Side-chain changes in a minibinder against a Geovibrionaceae ADP-ribose-binding protein

The starting design is a mostly helical, 94-residue minibinder that sits mainly against loops of the target, an ADP-ribose-binding protein from Geovibrionaceae. All structures and binding effects here are computed, and it would take experiments to confirm them.

Target sequence: MKFETANLIDFLGAFPVVITTNGTVKKDGKANLGRGNAKEVGGVCCWVAEKLGRLIVDSGNHVHYLGDNLISFPVEETWTSQADIRLVERSAYELKDLADHKGWDKVYMPLPGCGFGGLRPSDVISVLAHILDDRFIVLNKGTIPSVL

Starting binder: QSPLEKIKEEHRIPKNMGIKEKNQAMLNMLGGLEEDGEMTVDELEALTDEEFEKLVKELQKEEDVDFKIDFEEPRKEMKKKIDRAKSNGYKFNQ

Backbone model:
């Protein structure tokens, strides 16, 4: 996988873009996008919360292709959970398989589960590096750990 | 109970959240503000107790959550999370 300094939303419409998500579905059937990259994308693409909610109900808290080059990547079981490194690992395998199936040459993604999510960047990067190849570009807004 | 209703129930918000889950919900909401560039961690840490409580209450309304956060040491929990992330090499937006 590769690293770039850019804003994730700048790649919407041009490339596959990953948003980090959780498994909560609200009473109205919509996913809880929380705040951050998923909320930002959901503000531009108002259909995302409803689509993801249905996919979680139908198939569980997994990586889902949402349409229009958007991919959900769960990092938390619920919106009240801290990020889970085992879930990140499972999501990375599912993302790789989805990209293989879709034939994508380039996928843009955030660094999942770090910061307020509580995962150590070095642990997340190690997990992702064992699974994801150079098709996958992890974006930072100044979030790349100095130890890389 | 239909299979769909059973799956929805399994993915719903827990009925009785403990203090740890409530604190994590608060941290996830605050983290979203920092990730979106609406506030820096320096700005979050500089809030008065009154401003902090008002911000968290407003975020709870926006997230459409039906639980009260019992604000036991919530600023301390935010500072711990920020300090731990920095010590682990994470660099927050400026």
């Amino acid at each position: 996988m590769k690293f770039e300094t850019a804003n994730l939303i700048d790649f919407l419409g041009a490339f596959p873009v990953v948003i980090t998500t959780n498994g909560t579905v609200k009473k109205d059937g919509k996913a809880n996008l929380g705040r951050g990259n998923a909320k930002e994308v959901g503000g531009v693409c108002c259909w995302v919360a409803e689509k993801l909610g249905r996919l979680i109900v139908d198939s569980g808290n997994h990586v889902h292709y949402l349409g229009d080059n958007l991919i959900s990547f769960p990092v938390e079981e619920t919106w009240t959970s801290q990020a889970d490194i085992r879930l990140v690992e499972r999501s990375a395998y599912e993302l790789k398989d989805l990209a293989d199936h879709k034939g994508w040459d380039k996928v843009y993604m955030p660094l999942p589960g770090c910061g307020f999510g509580g995962l150590r960047p070095s642990d997340v990067i190690s997990v992702l590096a064992h699974i994801l190849d150079d098709r996958f570009i992890v974006l930072n807004k100044g979030t790349i750990p100095s130890v890389l | 109970q239909s299979p769909l209703e059973k799956i929805k129930e399994e993915h719903r918000i827990p009925k009785n959240m403990g203090i740890k889950e409530k604190n994590q919900a608060m941290l996830n909401m605050l983290g979203g503000l920092e990730e979106d560039g609406e506030m820096t961690v320096d700005e979050l840490e500089a809030l008065t107790d009154e401003e902090f409580e008002k911000l968290v209450k407003e975020l709870q309304k926006e997230e459409d959550v039906d639980f009260k956060i019992d604000f036991e040491e919530p600023r301390k929990e935010m500072k711990k999370k920020i300090d731990r992330a920095k010590s682990n090499g994470y660099k927050f937006n400026q």

The binder's second helix runs through the interface, with Asn28 hydrogen bonding to the backbone of target Trp79 and Ser81, and Glu35 and Asp36 near target Gly36 and Asn37. Binder Glu38 and Glu62 form salt bridges with target Arg35, while the fifth helix and tail cover target Gly115 and Phe116. Each variant is compared with the template, meaning the best design so far.

1. Changing lysine 8 to arginine and lysine 91 to arginine leaves computed binding about level. Arg8 rests more fully against target Val57, while Arg91 only skims target Thr143, where the lysine packed. Both keep their positive charge, and the small shifts may cancel. The template stays.

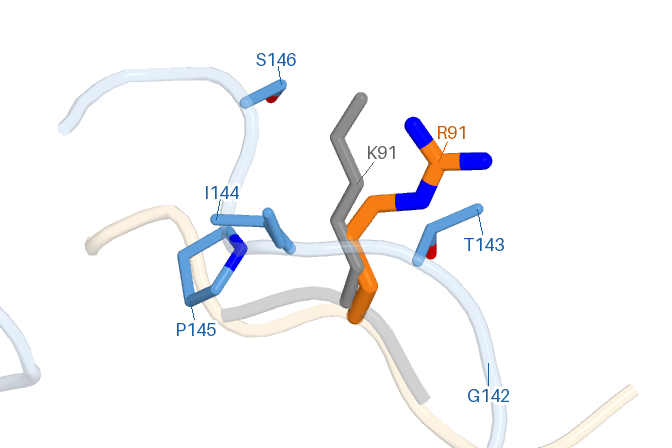
Lysine 91 to arginine near target Thr143 to Ser146, with the old side chain gray, the new one orange and target residues blue. In every panel, a dashed line is a polar contact in that particular model; only those that persist from model to model count as bonds in the text.

2. With asparagine 28 to glutamine and leucine 44 to histidine, the variant ranks far worse and has no reliable pose. Glutamine's extra carbon could push the amide out of register with the backbone of target Trp79 and Ser81. Leu44 only grazed target Phe116, but a polar histidine might disturb the binder's own packing.

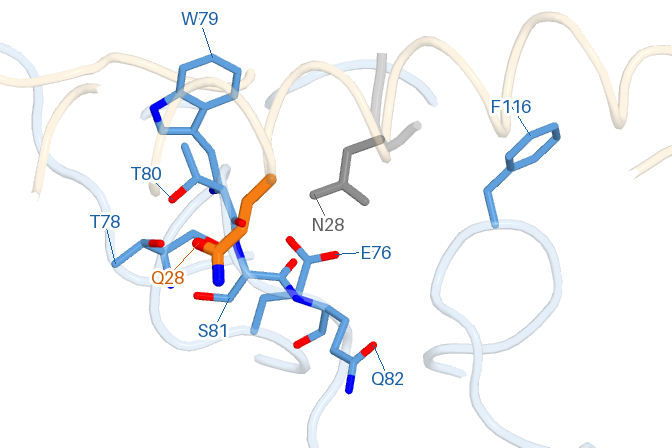
Asparagine 28 to glutamine, overlaid on the earlier design's pose, near target Trp79, Thr80 and Ser81.

3. Methionine 29 to threonine plus glutamate 35 to leucine comes out behind in the prediction, with the binder's placement uncertain. Leucine's side chain cannot replace Glu35's hydrogen bond to the backbone of target Asn37. Met29 had only light contact with target Arg35 and Trp79, though threonine is less comfortable in a helix.

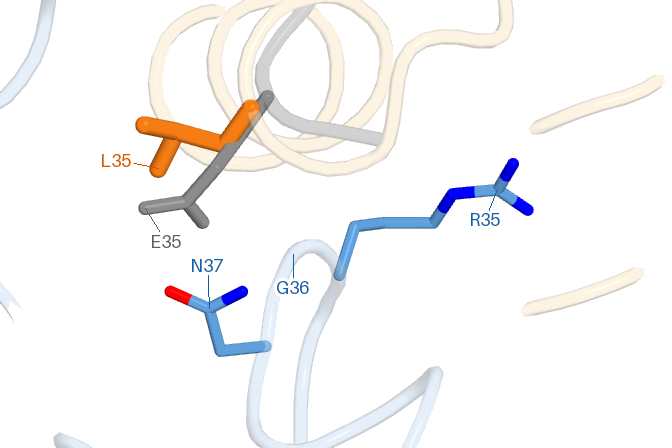
Glutamate 35 to leucine beside target Arg35, Gly36 and Asn37.

4. Glutamate 63 to arginine and alanine 85 to glutamate are together predicted to diminish binding sharply, leaving no dependable pose. Glu63 lay against target Gly34, so arginine could bring positive charge close to target Arg35. Ala85 fitted against target Gly115, where a larger, charged group may lack room.

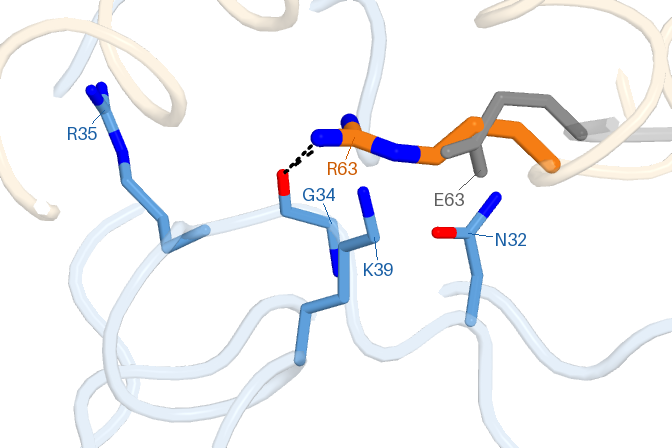
Glutamate 63 to arginine near target Asn32, Gly34, Arg35 and Lys39.

5. Computed binding goes far down with glycine 31 to valine and aspartate 66 to tryptophan. The pose is unresolved, so explanations are tentative. Gly31 just reached target Phe116, and a branched side chain may crowd that spot. Asp66 had no stable target contact, but tryptophan could reshape its loop.

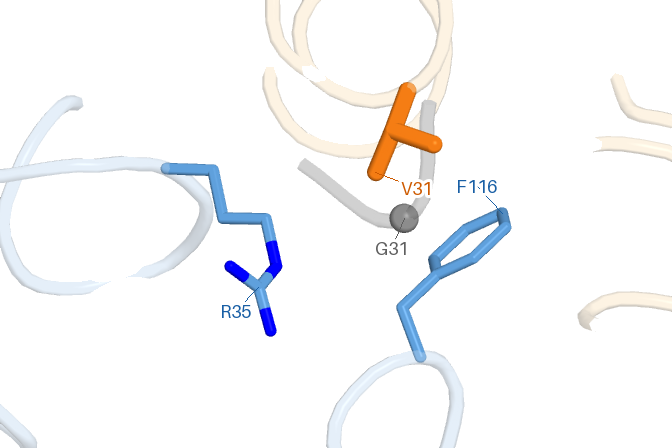
Glycine 31 to valine with target Arg35 and Phe116.

6. Methionine 17 to proline with proline 74 to alanine ranks about the same, so it is not kept. Pro17 gives up methionine's packing on target Thr80, and position 74 stays off the interface. Binder Glu63 gains a salt bridge to target Lys39, which may offset the loss.

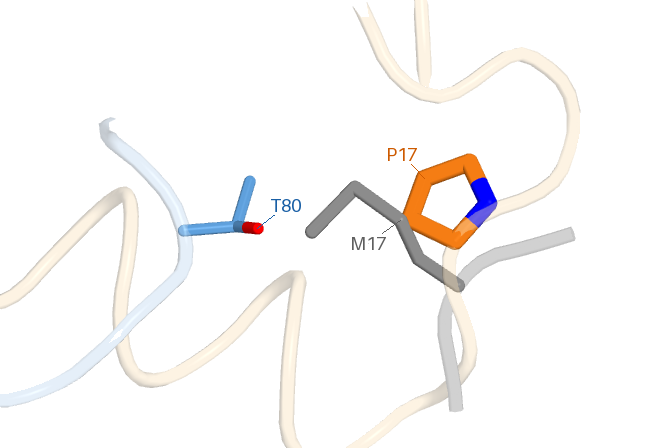
Methionine 17 to proline beside target Thr80.

7. Leucine 4 to glutamate and aspartate 36 to threonine come out far ahead in the prediction, and this becomes the template. Asp36 hydrogen bonded to the backbone of target Gly36 but sat near the like charge of target Glu40. Neutral Thr36 loses that bond and packs against both residues. Position 4 trades packing on target Val57 for a faint contact with target Lys27, and binder Glu63 gains a hydrogen bond to target Asn32. Relief of charge repulsion is a plausible cause, although neither change is tested alone.

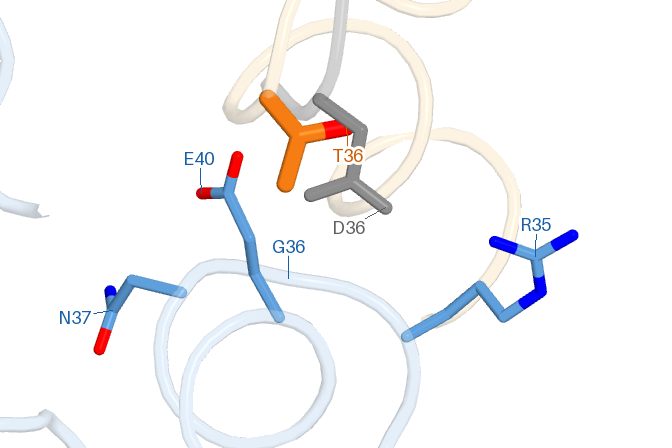
Aspartate 36 to threonine near target Gly36, Asn37 and Glu40.

8. The pairing of glutamate 34 to glycine and isoleucine 82 to leucine ranks much worse and yields no trustworthy pose. Glu34 only brushed target Phe116 and Lys141, but glycine could loosen the second helix. Ile82 packed on target Phe116, and leucine's different branching may fit less well.

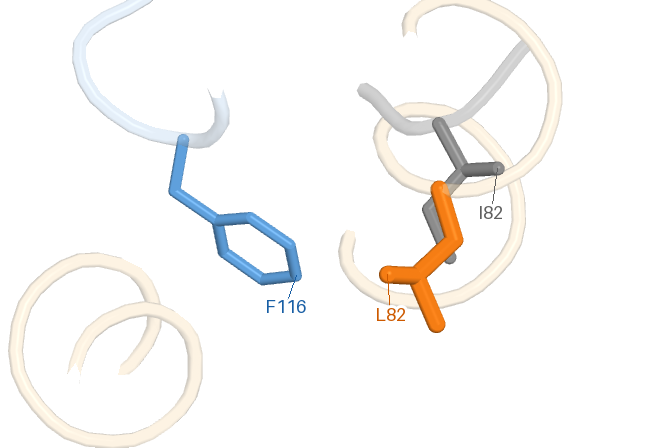
Isoleucine 82 to leucine beside target Phe116.

9. For glutamate 4 to aspartate with glutamate 62 to leucine, computed binding goes down. Asp4 gains packing and a backbone hydrogen bond with target Lys27. However, Leu62 cannot form the salt bridge to target Arg35, and binder Glu38 loses its bridge too. Leaving that arginine without its acidic partners probably outweighs the gain.

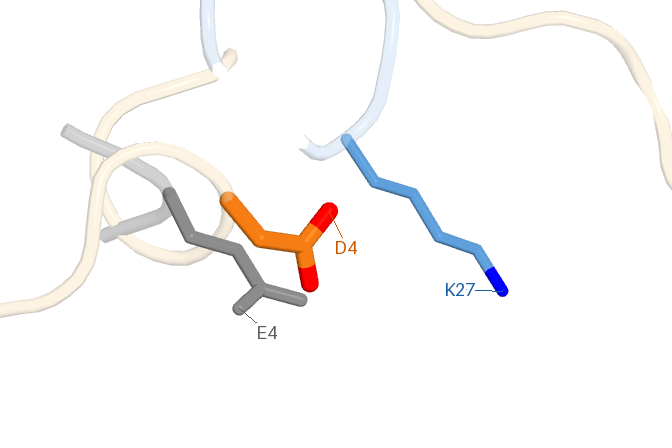
Glutamate 4 to aspartate beside target Lys27.

10. Leucine 33 to tryptophan plus valine 41 to isoleucine falls far behind in the prediction. Trp33 packs on target Arg35 as leucine did, and Ile41 makes fuller contact with target Phe116. Yet binder Glu38 loses its salt bridge to Arg35, and binder Glu35 its backbone hydrogen bond to target Lys141. The added bulk may displace these polar contacts.

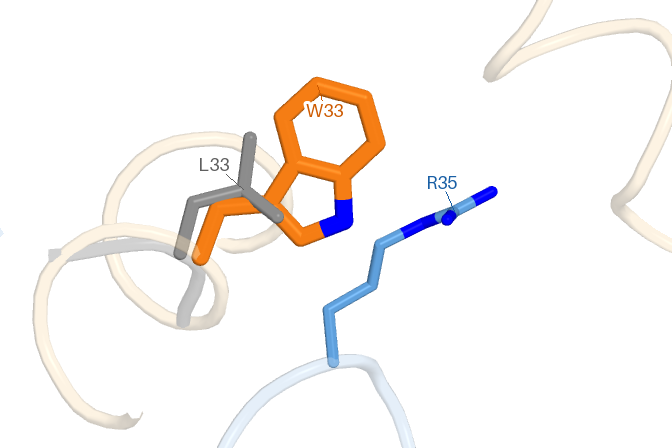
Leucine 33 to tryptophan against target Arg35.

11. Proline 3 to alanine and glutamine 60 to methionine are predicted to boost binding, and both enter the template. Neither old residue had a lasting target contact, and Ala3 still has none. Met60 now packs on target Trp79, whose broad ring suits a flexible, nonpolar partner. That may explain the gain, though Ala3 could help indirectly.

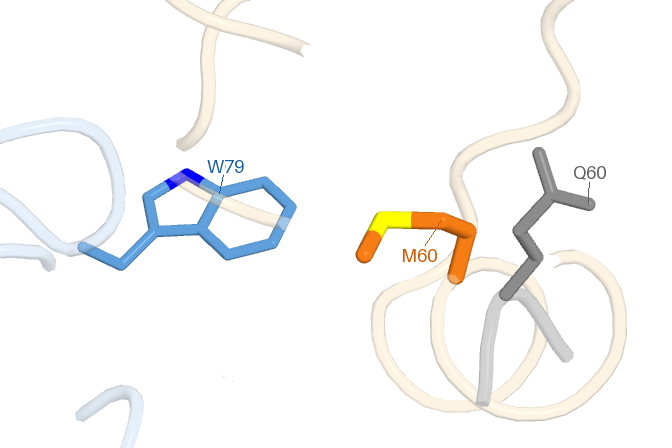
Glutamine 60 to methionine beside target Trp79.

12. Isoleucine 82 to leucine, this time with asparagine 93 to threonine, ranks far worse. Leu82 still packs on target Phe116, but Thr93 scarcely reaches target Lys141, where asparagine packed. Binder Ala85 and Asn88 lose target Gly115 and Arg120 respectively, suggesting that the fifth helix shifts. Both variants containing Leu82 do badly, which casts suspicion on it without isolating it.

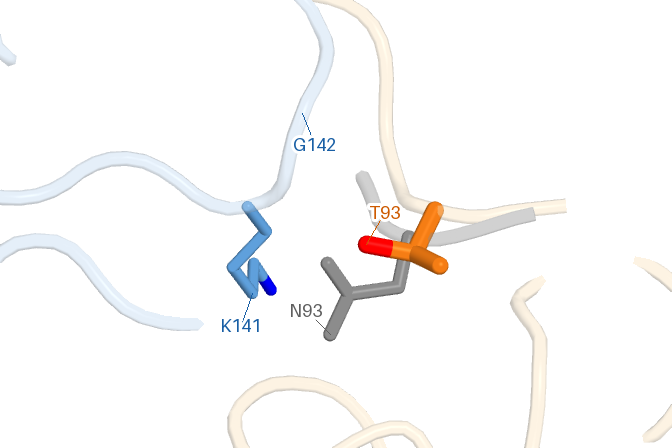
Asparagine 93 to threonine near target Lys141 and Gly142.

13. Computed binding drops steeply with histidine 11 to asparagine and glutamate 38 to proline. Asn11 retains the backbone hydrogen bond with target Val25 but loses the ring's packing on target Val25 and Ile56. Pro38 gives up the salt bridge to target Arg35. Either loss could matter.

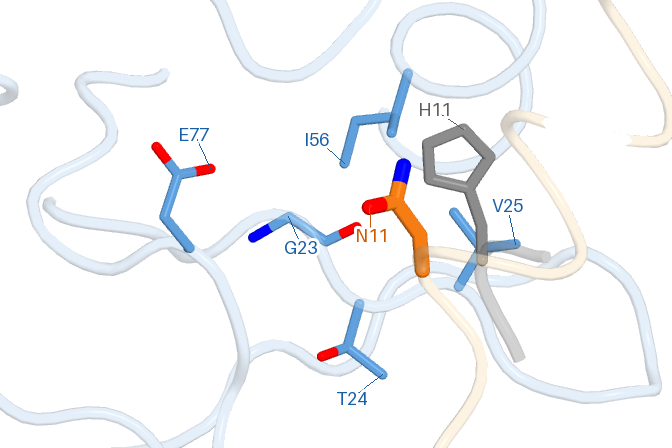
Histidine 11 to asparagine near target Thr24, Val25 and Ile56.

14. Glutamate 35 to lysine with lysine 91 to arginine is predicted to diminish binding greatly. Lys35 packs on target Gly36 but loses glutamate's hydrogen bonds to target Asn37, including one that likely needs an acceptor for the backbone NH. Arg91 leaves target Thr143. Since Arg91 appeared in the neutral first variant, the charge reversal is the likelier cause.

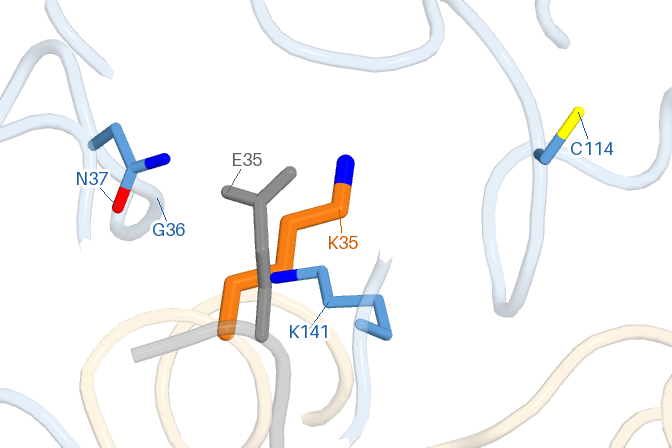
Glutamate 35 to lysine near target Gly36, Asn37 and Lys141.

15. Methionine 17 to leucine and proline 74 to leucine rank better, and both are kept. Leu17 holds target Thr80 but loses methionine's contact with target Trp79, and position 74 remains off the interface. Binder Phe67 now packs on Trp79 while Met60 leaves it, and binder Lys81 hydrogen bonds to the backbone of target Phe116. The changed residues' own contacts do not explain the gain, so a small reseating may be responsible.

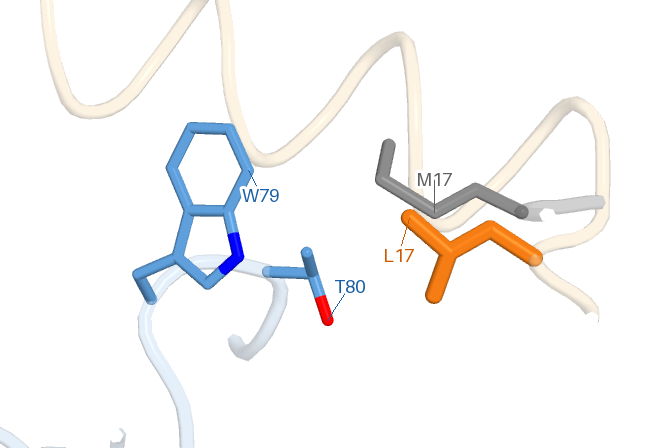
Methionine 17 to leucine near target Trp79 and Thr80.

This last variant is the best overall, ranking far better than the start, with a confidently predicted interface. It carries Ala3, Glu4, Leu17, Thr36, Met60 and Leu74.

Final binder: QSAEEKIKEEHRIPKNLGIKEKNQAMLNMLGGLEETGEMTVDELEALTDEEFEKLVKELMKEEDVDFKIDFEELRKEMKKKIDRAKSNGYKFNQ

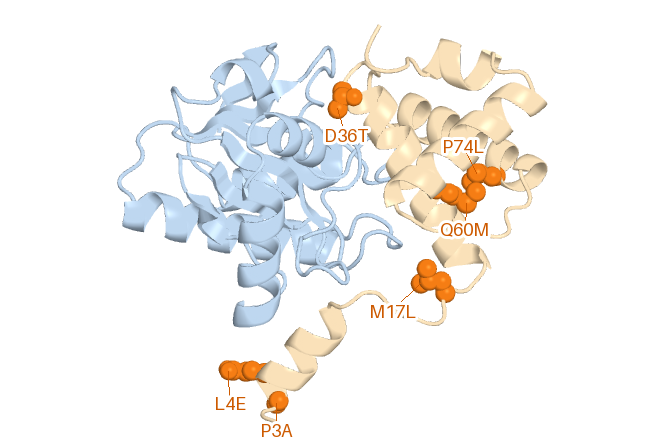
The final complex, target pale blue and binder pale orange, with side chains that differ from the start as orange spheres.

With the caution that every change comes paired, the predictions favor acidic binder residues at 38 and 62 for target Arg35, and a small neutral one at 36 beside target Glu40. They favor hydrogen-bonding side chains in Asn28 for the backbone of target Trp79 and Ser81, Glu35 for target Asn37 and Glu63 for target Asn32, along with a ring at 11 against target Ile56. Nonpolar packing carries much of the rest: binder Ala25, Val65 and Phe67 on target Trp79, and binder Met78, Ile82, Ala85, Tyr90 and Phe92 over target Gly115 and Phe116. The predictions argue against negative charge at binder position 36, positive charge at 35 or 63, extra bulk at 31, 33 or 85, and trading the Arg35 salt bridges for more packing.